Designing a nanobody against 5-formyltetrahydrofolate cyclo-ligase

The target was 5-formyltetrahydrofolate cyclo-ligase from Cytophagia: MNKKVLRSMFLEKRLTLTAEEHGRRNEQLLKHCQQFVNSRTSLKTAHIFVSMPEQNEPDTLKLIDWLIGEKQMSVLSSKTFYKERRLSHHKIINSTDFVLNPKGIPEPTNSALEDPKQIDIVFVPLISFDEQGNRIGYGAGLYDRFLKEVRSDCLKVGMAITPPLNTIDYTNEFDVSLDFCINHLGIYKF

The starting nanobody, numbered sequentially along its chain: EVQLVESGGGLVQTGDSLRLSCAASGSDETPDLSAWFRQAPGKQRELVARVLIDGSTDYADFAKVRFTISRDTAKQTVYLQMSSLRPEDTAVYYCAVILNDRAYWGQGTQVTVSS

The predicted pose of the binder on its target:
């Protein structure tokens, strides 16, 4: 099965989640992310995506505000350069510090570039994942390229609102492996 | 930006047929997945049918016999042919497409089936 077609089928399944169930799963996801971060004392800089509610993504808005306000972490997010297939990284001050780009995707308002080598933890958006740490992510390869630029000790943590699959059959040969995935059910180490 | 406009809904009687249309604008690309959903009063939104870019289709159990999804790529339009309509088919019907890993929705079209 074509990877693009497979991703679309998982995205369609995610769109069938009711608003109530999506909200319940995001409440548990937030709790598990907070537990994960609280169990660690060395995290100073996080990178996190800004969720789009109409896509039924894992919700990051409360987590962003918590990382900045309660954990007093520096938080980065990204702007996308589609033709170059790369990201640039920028500090944000809260979960509303965004402007929509021409594709309707929220991006940081700050134009100052940040070096990805400062990042201690990256929250990676997932469509799905398996018990071996393989993932189905968005198809542009942007996160795979980005994750090659961070330090080797940077934690790479997937965020999902779906249960893990048993095994993902198609290869993610060029995907960087994640260290953990967090969903509404818990924290998965790989 | 991709925009979807549904049409073809209305008030019909039990046993009637309707054809819903979903016209896409803002892109010449064929979606990876096109689907019809419905939401009845007081109920959650549910999948009715989908068609993939390769033409394969899948249906919810209630729709398998009575409904047919189809696509006209030249017109950038997805159809839902509904036959043998029943009062429980009363709902707002929504078109959705997934293109380049993003979902797009139409505004919905009302279907009301009287006994």

Every structure and every verdict on binding here came from computation, and none from measurement.

Variant 1. We began with Leu33Trp in the binder's CDR1, where leucine lay against the target's helical Ser8, Met9 and Glu12. Against the starting design, the predicted advantage in binding went to the variant, which became the incumbent, our best so far. Tryptophan gave up Met9, reached Leu15 and hydrogen-bonded to Glu12. Its broad ring and donor NH probably suited this partly greasy, partly acidic surface.

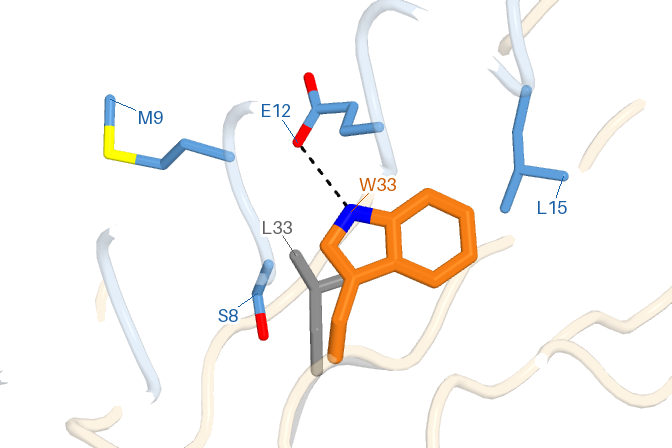
Leu33Trp beside target Ser8, Met9, Glu12 and Leu15, with the old side chain gray, the new one orange and target residues blue. In every panel, a dashed line is a polar contact in that particular model; only those that persist from model to model count as bonds in the text.

Variant 2. Asp58Lys, in CDR2, replaced a negative charge sitting near the target's equally negative Glu12. With this swap, the computed verdict was severe impairment of binding. No reliable docking emerged. Charge alone would have argued for lysine, so the contacts left this result unexplained.

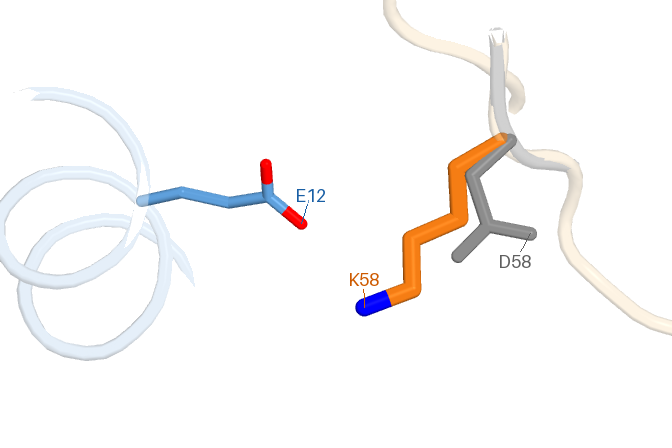
Asp58Lys, overlaid on the earlier design's pose, near target Glu12.

Variant 3. Asp101Gly removed a CDR3 side chain at a position that touched the target's Tyr138 and hydrogen-bonded to its Gly139 backbone. It seemed that this left predicted affinity far lower. The binder's placement became uncertain. Glycine offered Tyr138 no side chain and may have made the loop too flexible.

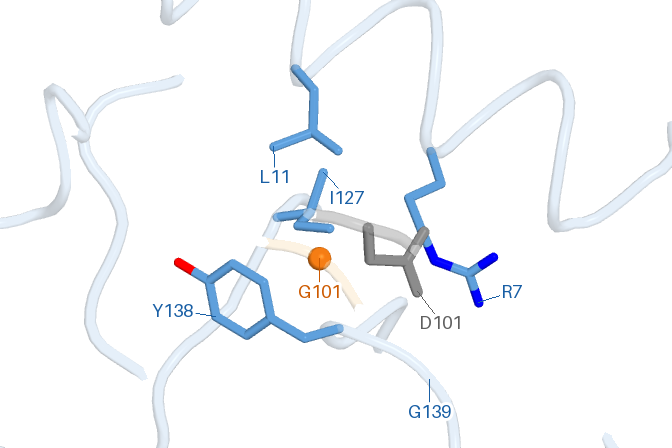
Asp101Gly with target Arg7, Tyr138 and Gly139.

Variant 4. Three CDR3 swaps came together: Ile98Glu, Asp101Trp and Arg102Ile. Ile98 had rested on the target's Leu11 and Leu15, and Asp101 on Tyr138 and Gly139. Arg102 had salt-bridged to target Glu54, bonded to the Lys103 backbone and touched Ile105. There was reason to expect much weaker binding, and no trustworthy complex appeared. A charge among leucines, added bulk and a lost salt bridge were all possible causes, but could not be separated.

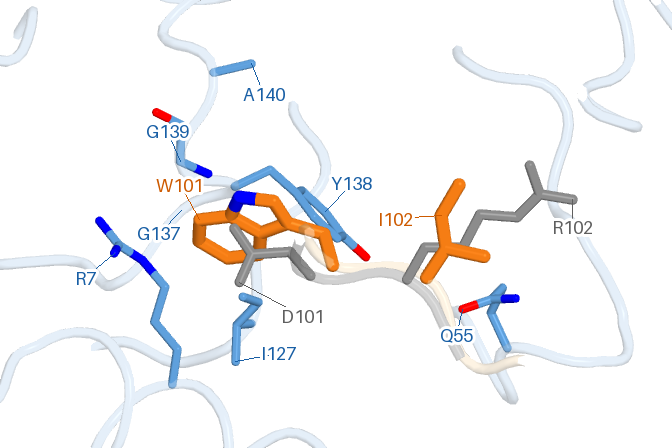
Asp101Trp and Arg102Ile, overlaid on the earlier design's pose, with target Arg7, Gln55, Tyr138 and Gly139.

Variant 5. Next came Arg50Ile, Leu52Tyr and Asp101Tyr. In CDR2, Arg50 had formed a salt bridge with the target's Glu12, and Leu52 had grazed its Val5, Ser8 and Met9. Asp101 again started beside Tyr138 and Gly139. In predicted binding, the incumbent held a large advantage. The variant found no dependable position, perhaps for want of the salt bridge or of room for two rings.

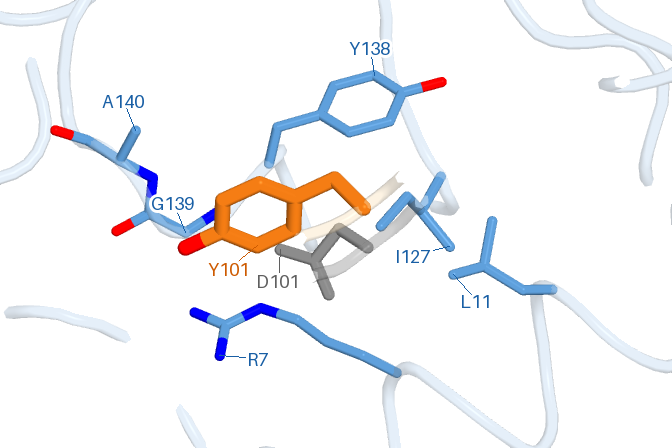
Asp101Tyr, overlaid on the earlier design's pose, with target Arg7, Tyr138 and Gly139.

Variant 6. Leu52Glu changed only that leucine, with its light touch on the target's Val5, Ser8 and Met9. Once it was introduced, modelled binding was badly impaired, and the complex could not be placed with confidence. A carboxylate was probably unwelcome beside valine and methionine, which offered it no charged partner.

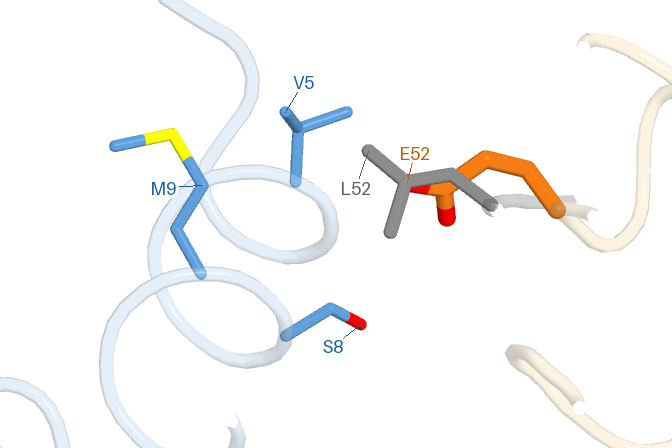
Leu52Glu with target Val5, Ser8 and Met9.

Variant 7. Ala103Asn altered a CDR3 alanine that nestled against the target's Leu15 and hydrogen-bonded through its backbone to Gln55. Computed affinity came out far lower, with no convincing arrangement of the two proteins. The likely trouble was a larger, polar group in a space fitted to a methyl.

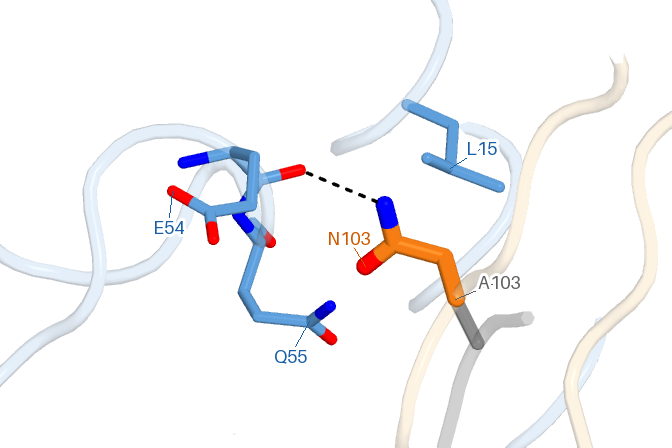
Ala103Asn with target Leu15, Glu54 and Gln55.

Variant 8. Arg50Leu tested, by itself, the arginine that lay along the target's Glu12 and paired with its charge. Binding was expected to be much weaker, and the docking was unreliable. Leucine could not make a salt bridge, which suggested that this pairing anchored the interface.

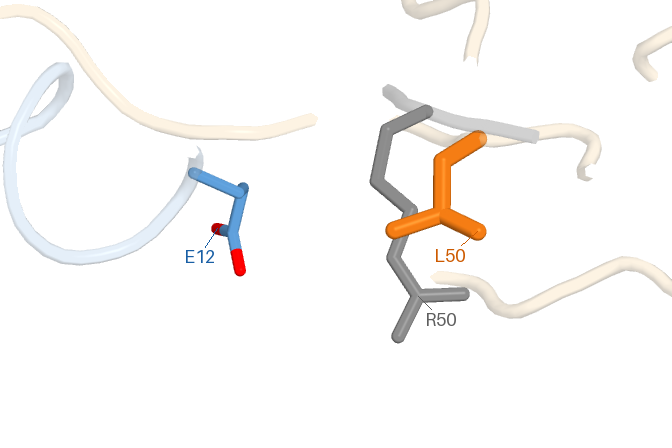
Arg50Leu near target Glu12.

Variant 9. Arg102Lys kept the positive charge at a position that engaged the target's Glu54, Ile105 and Lys103 backbone. Between variant and incumbent, predicted binding favored the incumbent. Lysine retained only the backbone hydrogen bond, and the binder's Trp33 also slipped off target Ser8. Arginine's longer reach and flat, branched tip apparently offered something that charge alone did not.

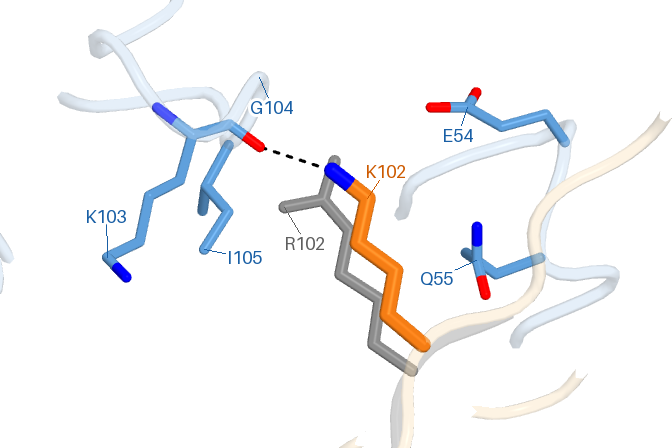
Arg102Lys with target Glu54, Lys103 and Ile105.

Variant 10. Ala103Ile returned to the alanine next to the target's Leu15 and Gln55. The modelled verdict was a large loss of binding, without a credible pose. Since a hydrophobic replacement fared as poorly as asparagine, size looked the likelier obstacle. Extra bulk may have pushed the binder's backbone away from Gln55.

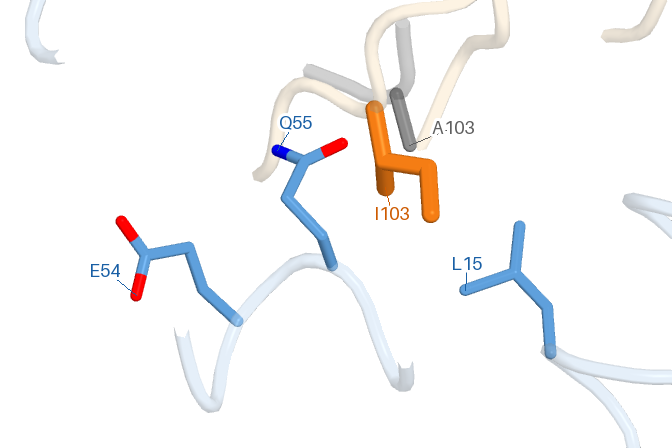
Ala103Ile with target Leu15, Glu54 and Gln55.

Variant 11. This one combined Asp58Lys, Asn100Asp and Asp101Ser. Asp58 had sat near the target's Glu12, Asn100 had no lasting contact, and Asp101 had met Tyr138 and the Gly139 backbone. It seemed that the trio left predicted affinity higher, and all three swaps entered the incumbent. Lys58 salt-bridged to Glu12, Asp100 still had no steady partner, and Ser101 stayed against Tyr138 without the Gly139 bond. The binder's framework Gln44 gained a hydrogen bond to the target's Ala19 backbone. Turning repulsion into attraction plausibly helped, but Asp58Lys alone had fared very poorly, so the credit belonged to the combination.

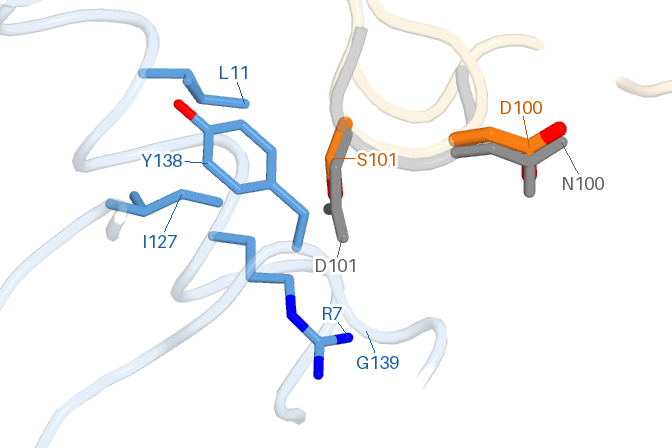
Asp101Ser and Asn100Asp with target Arg7, Tyr138 and Gly139.

Variant 12. Ala103Asp put an acid where alanine had met the target's Leu15 and Gln55. There was reason to expect far weaker binding than the new incumbent's, and no placement was secure. Crowding again fitted the result, perhaps aggravated by a negative charge near target Glu54.

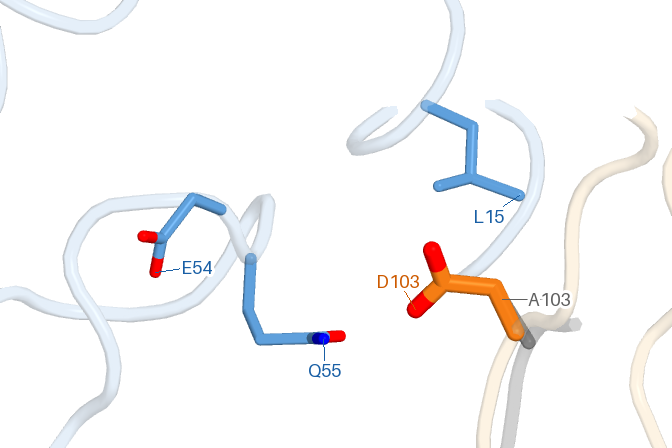
Ala103Asp with target Leu15, Glu54 and Gln55.

Variant 13. Ile98Val trimmed one carbon from a CDR3 side chain that now leaned on the target's Ser8, Leu11 and Leu15. The computed binding advantage went to the variant, and Val98 was carried forward. Valine only brushed those same residues, so added contact could not explain the gain. Possibly it eased a tight fit while keeping the patch nonpolar.

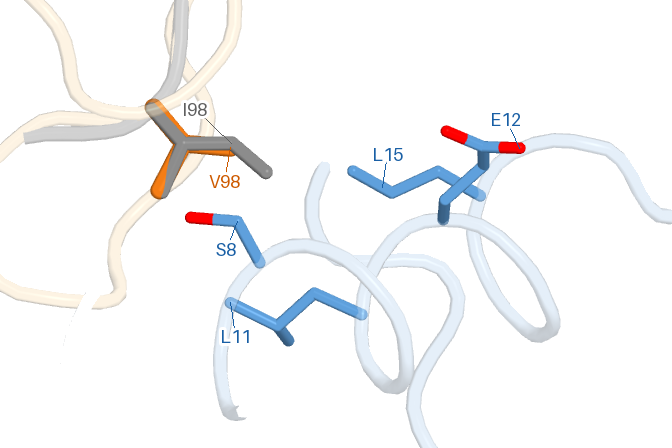
Ile98Val with target Ser8, Leu11, Glu12 and Leu15.

Variant 14. Arg102Ile was tried alone, on an arginine that by now only skimmed the target's Met52, Gln55, Lys103 and Ile105. With this swap, predicted binding was impaired. Isoleucine kept faint contact with all but Lys103. Such small differences explained little, although both lysine and isoleucine had now fallen short of arginine.

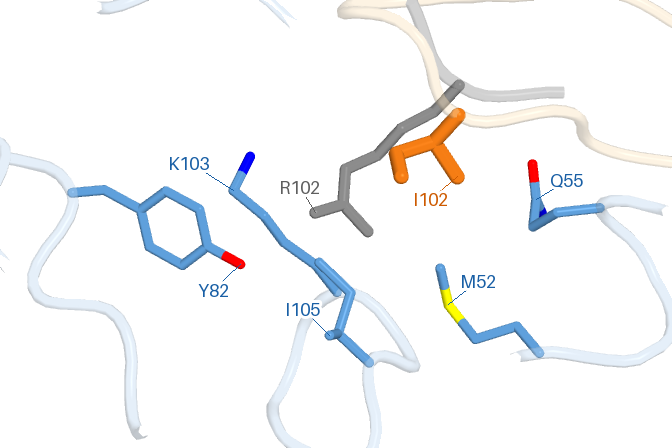
Arg102Ile with target Met52, Gln55, Lys103 and Ile105.

Variant 15. Asp32Gly removed a CDR1 side chain that rested against the target's Lys4. It seemed to leave modelled affinity about where it was, and the incumbent stayed. Glycine's backbone hydrogen-bonded to target Ser8, and the binder's Asp54 came against target Val5. These gains may have offset the lost contact.

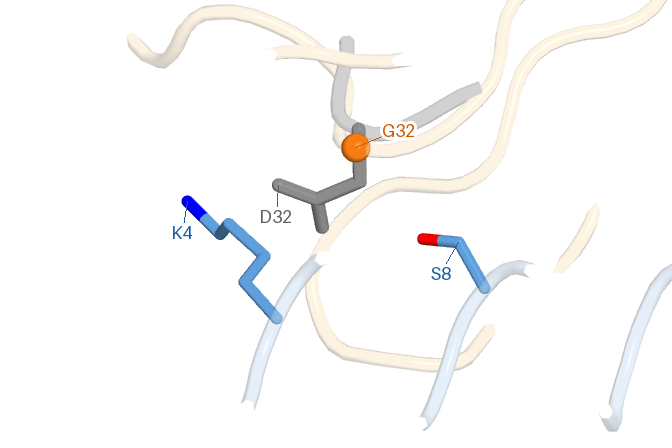
Asp32Gly with target Lys4 and Ser8.

Variant 16. Asp32Tyr put a ring in place of the same aspartate beside the target's Lys4. Binding was expected to be much weaker. Tyrosine settled on target Val5 and Ser8. Far away, the binder's Gln44 left Thr18 and traded its hydrogen bond to Ala19 for simple contact, while Arg50 lost its close packing with Glu12. The ring may have levered the whole binder out of position.

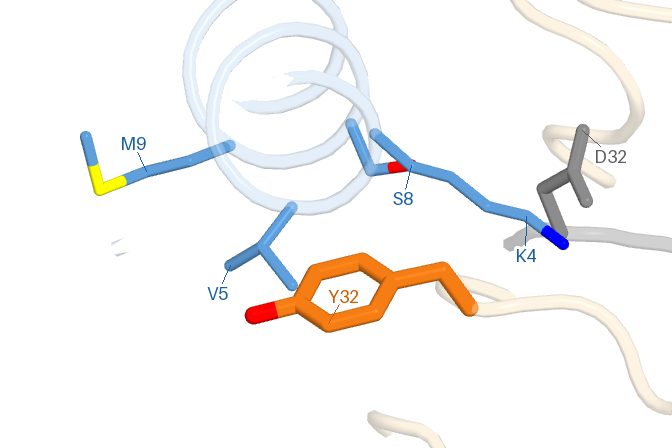
Asp32Tyr with target Lys4, Val5, Ser8 and Met9.

Variant 17. Trp33Val shrank the side chain that covered the target's Ser8, Glu12 and Leu15 and hydrogen-bonded to Glu12. The predicted edge in binding lay with the incumbent. Valine touched Leu11 and Glu12 but made no hydrogen bond. The binder's Asp32 moved from target Lys4 to Ser8, Leu11 and a salt bridge with Arg7, while Gln44 lost Thr18 and Ala19. Like leucine, valine probably lacked the reach and the donor to hold this spot as well.

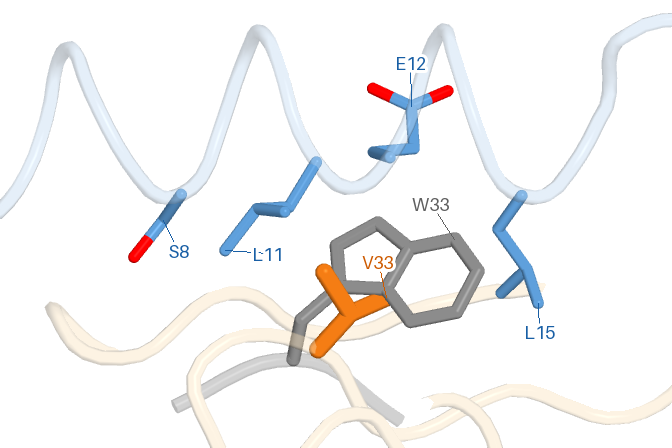
Trp33Val with target Ser8, Leu11, Glu12 and Leu15.

Variant 18. Arg50Pro replaced the arginine that lay against the target's Glu12 and salt-bridged to it. The computed verdict was severe impairment, with no believable docking. As with isoleucine and leucine, the charge was gone, and proline may also have distorted the binder's backbone.

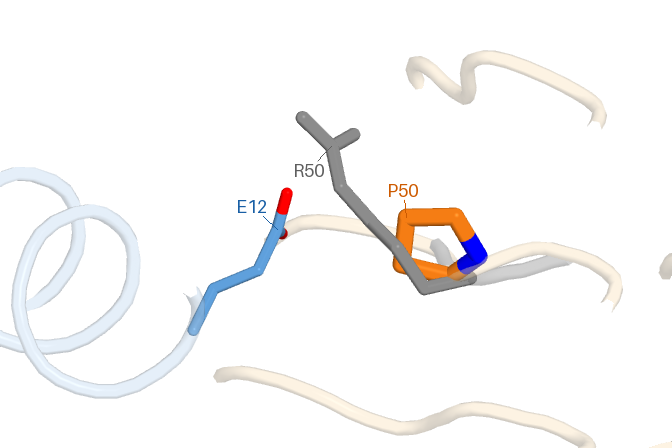
Arg50Pro, overlaid on the earlier design's pose, near target Glu12.

The best design overall was variant 13, carrying Leu33Trp, Asp58Lys, Ile98Val, Asn100Asp and Asp101Ser. Its predicted binding was far better than the start's, though its modelled interface was only moderately certain.

Its sequence was: EVQLVESGGGLVQTGDSLRLSCAASGSDETPDWSAWFRQAPGKQRELVARVLIDGSTKYADFAKVRFTISRDTAKQTVYLQMSSLRPEDTAVYYCAVVLDSRAYWGQGTQVTVSS

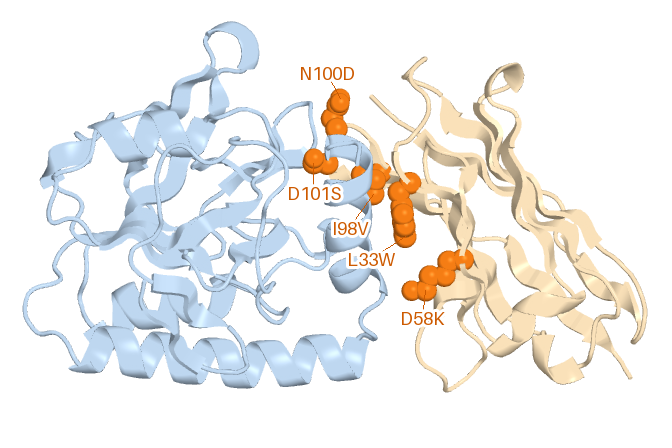
The whole final complex, with the target pale blue, the binder pale orange and side chains that differ from the start as orange spheres.

So what did this target want? The predictions favored surrounding its Glu12 with the binder's Arg50, a hydrogen-bonding tryptophan at 33, and Lys58, the last only in company with Asp100 and Ser101. In CDR3 they favored valine at 98 by the target's leucines, a small polar residue at 101 against Tyr138, arginine at 102, and alanine at 103 against Leu15 and Gln55. The binder's framework, never varied, completed the interface: Phe37 and Leu47 met target Thr16, Gln44 met Thr18 through Glu20, and Trp105 met Glu54.

The predictions argued against losing the charge at binder position 50, enlarging 103, or putting glutamate at 52, glycine at 101 or a small aliphatic residue at 33. Position 32 tolerated glycine, but tyrosine there was best avoided.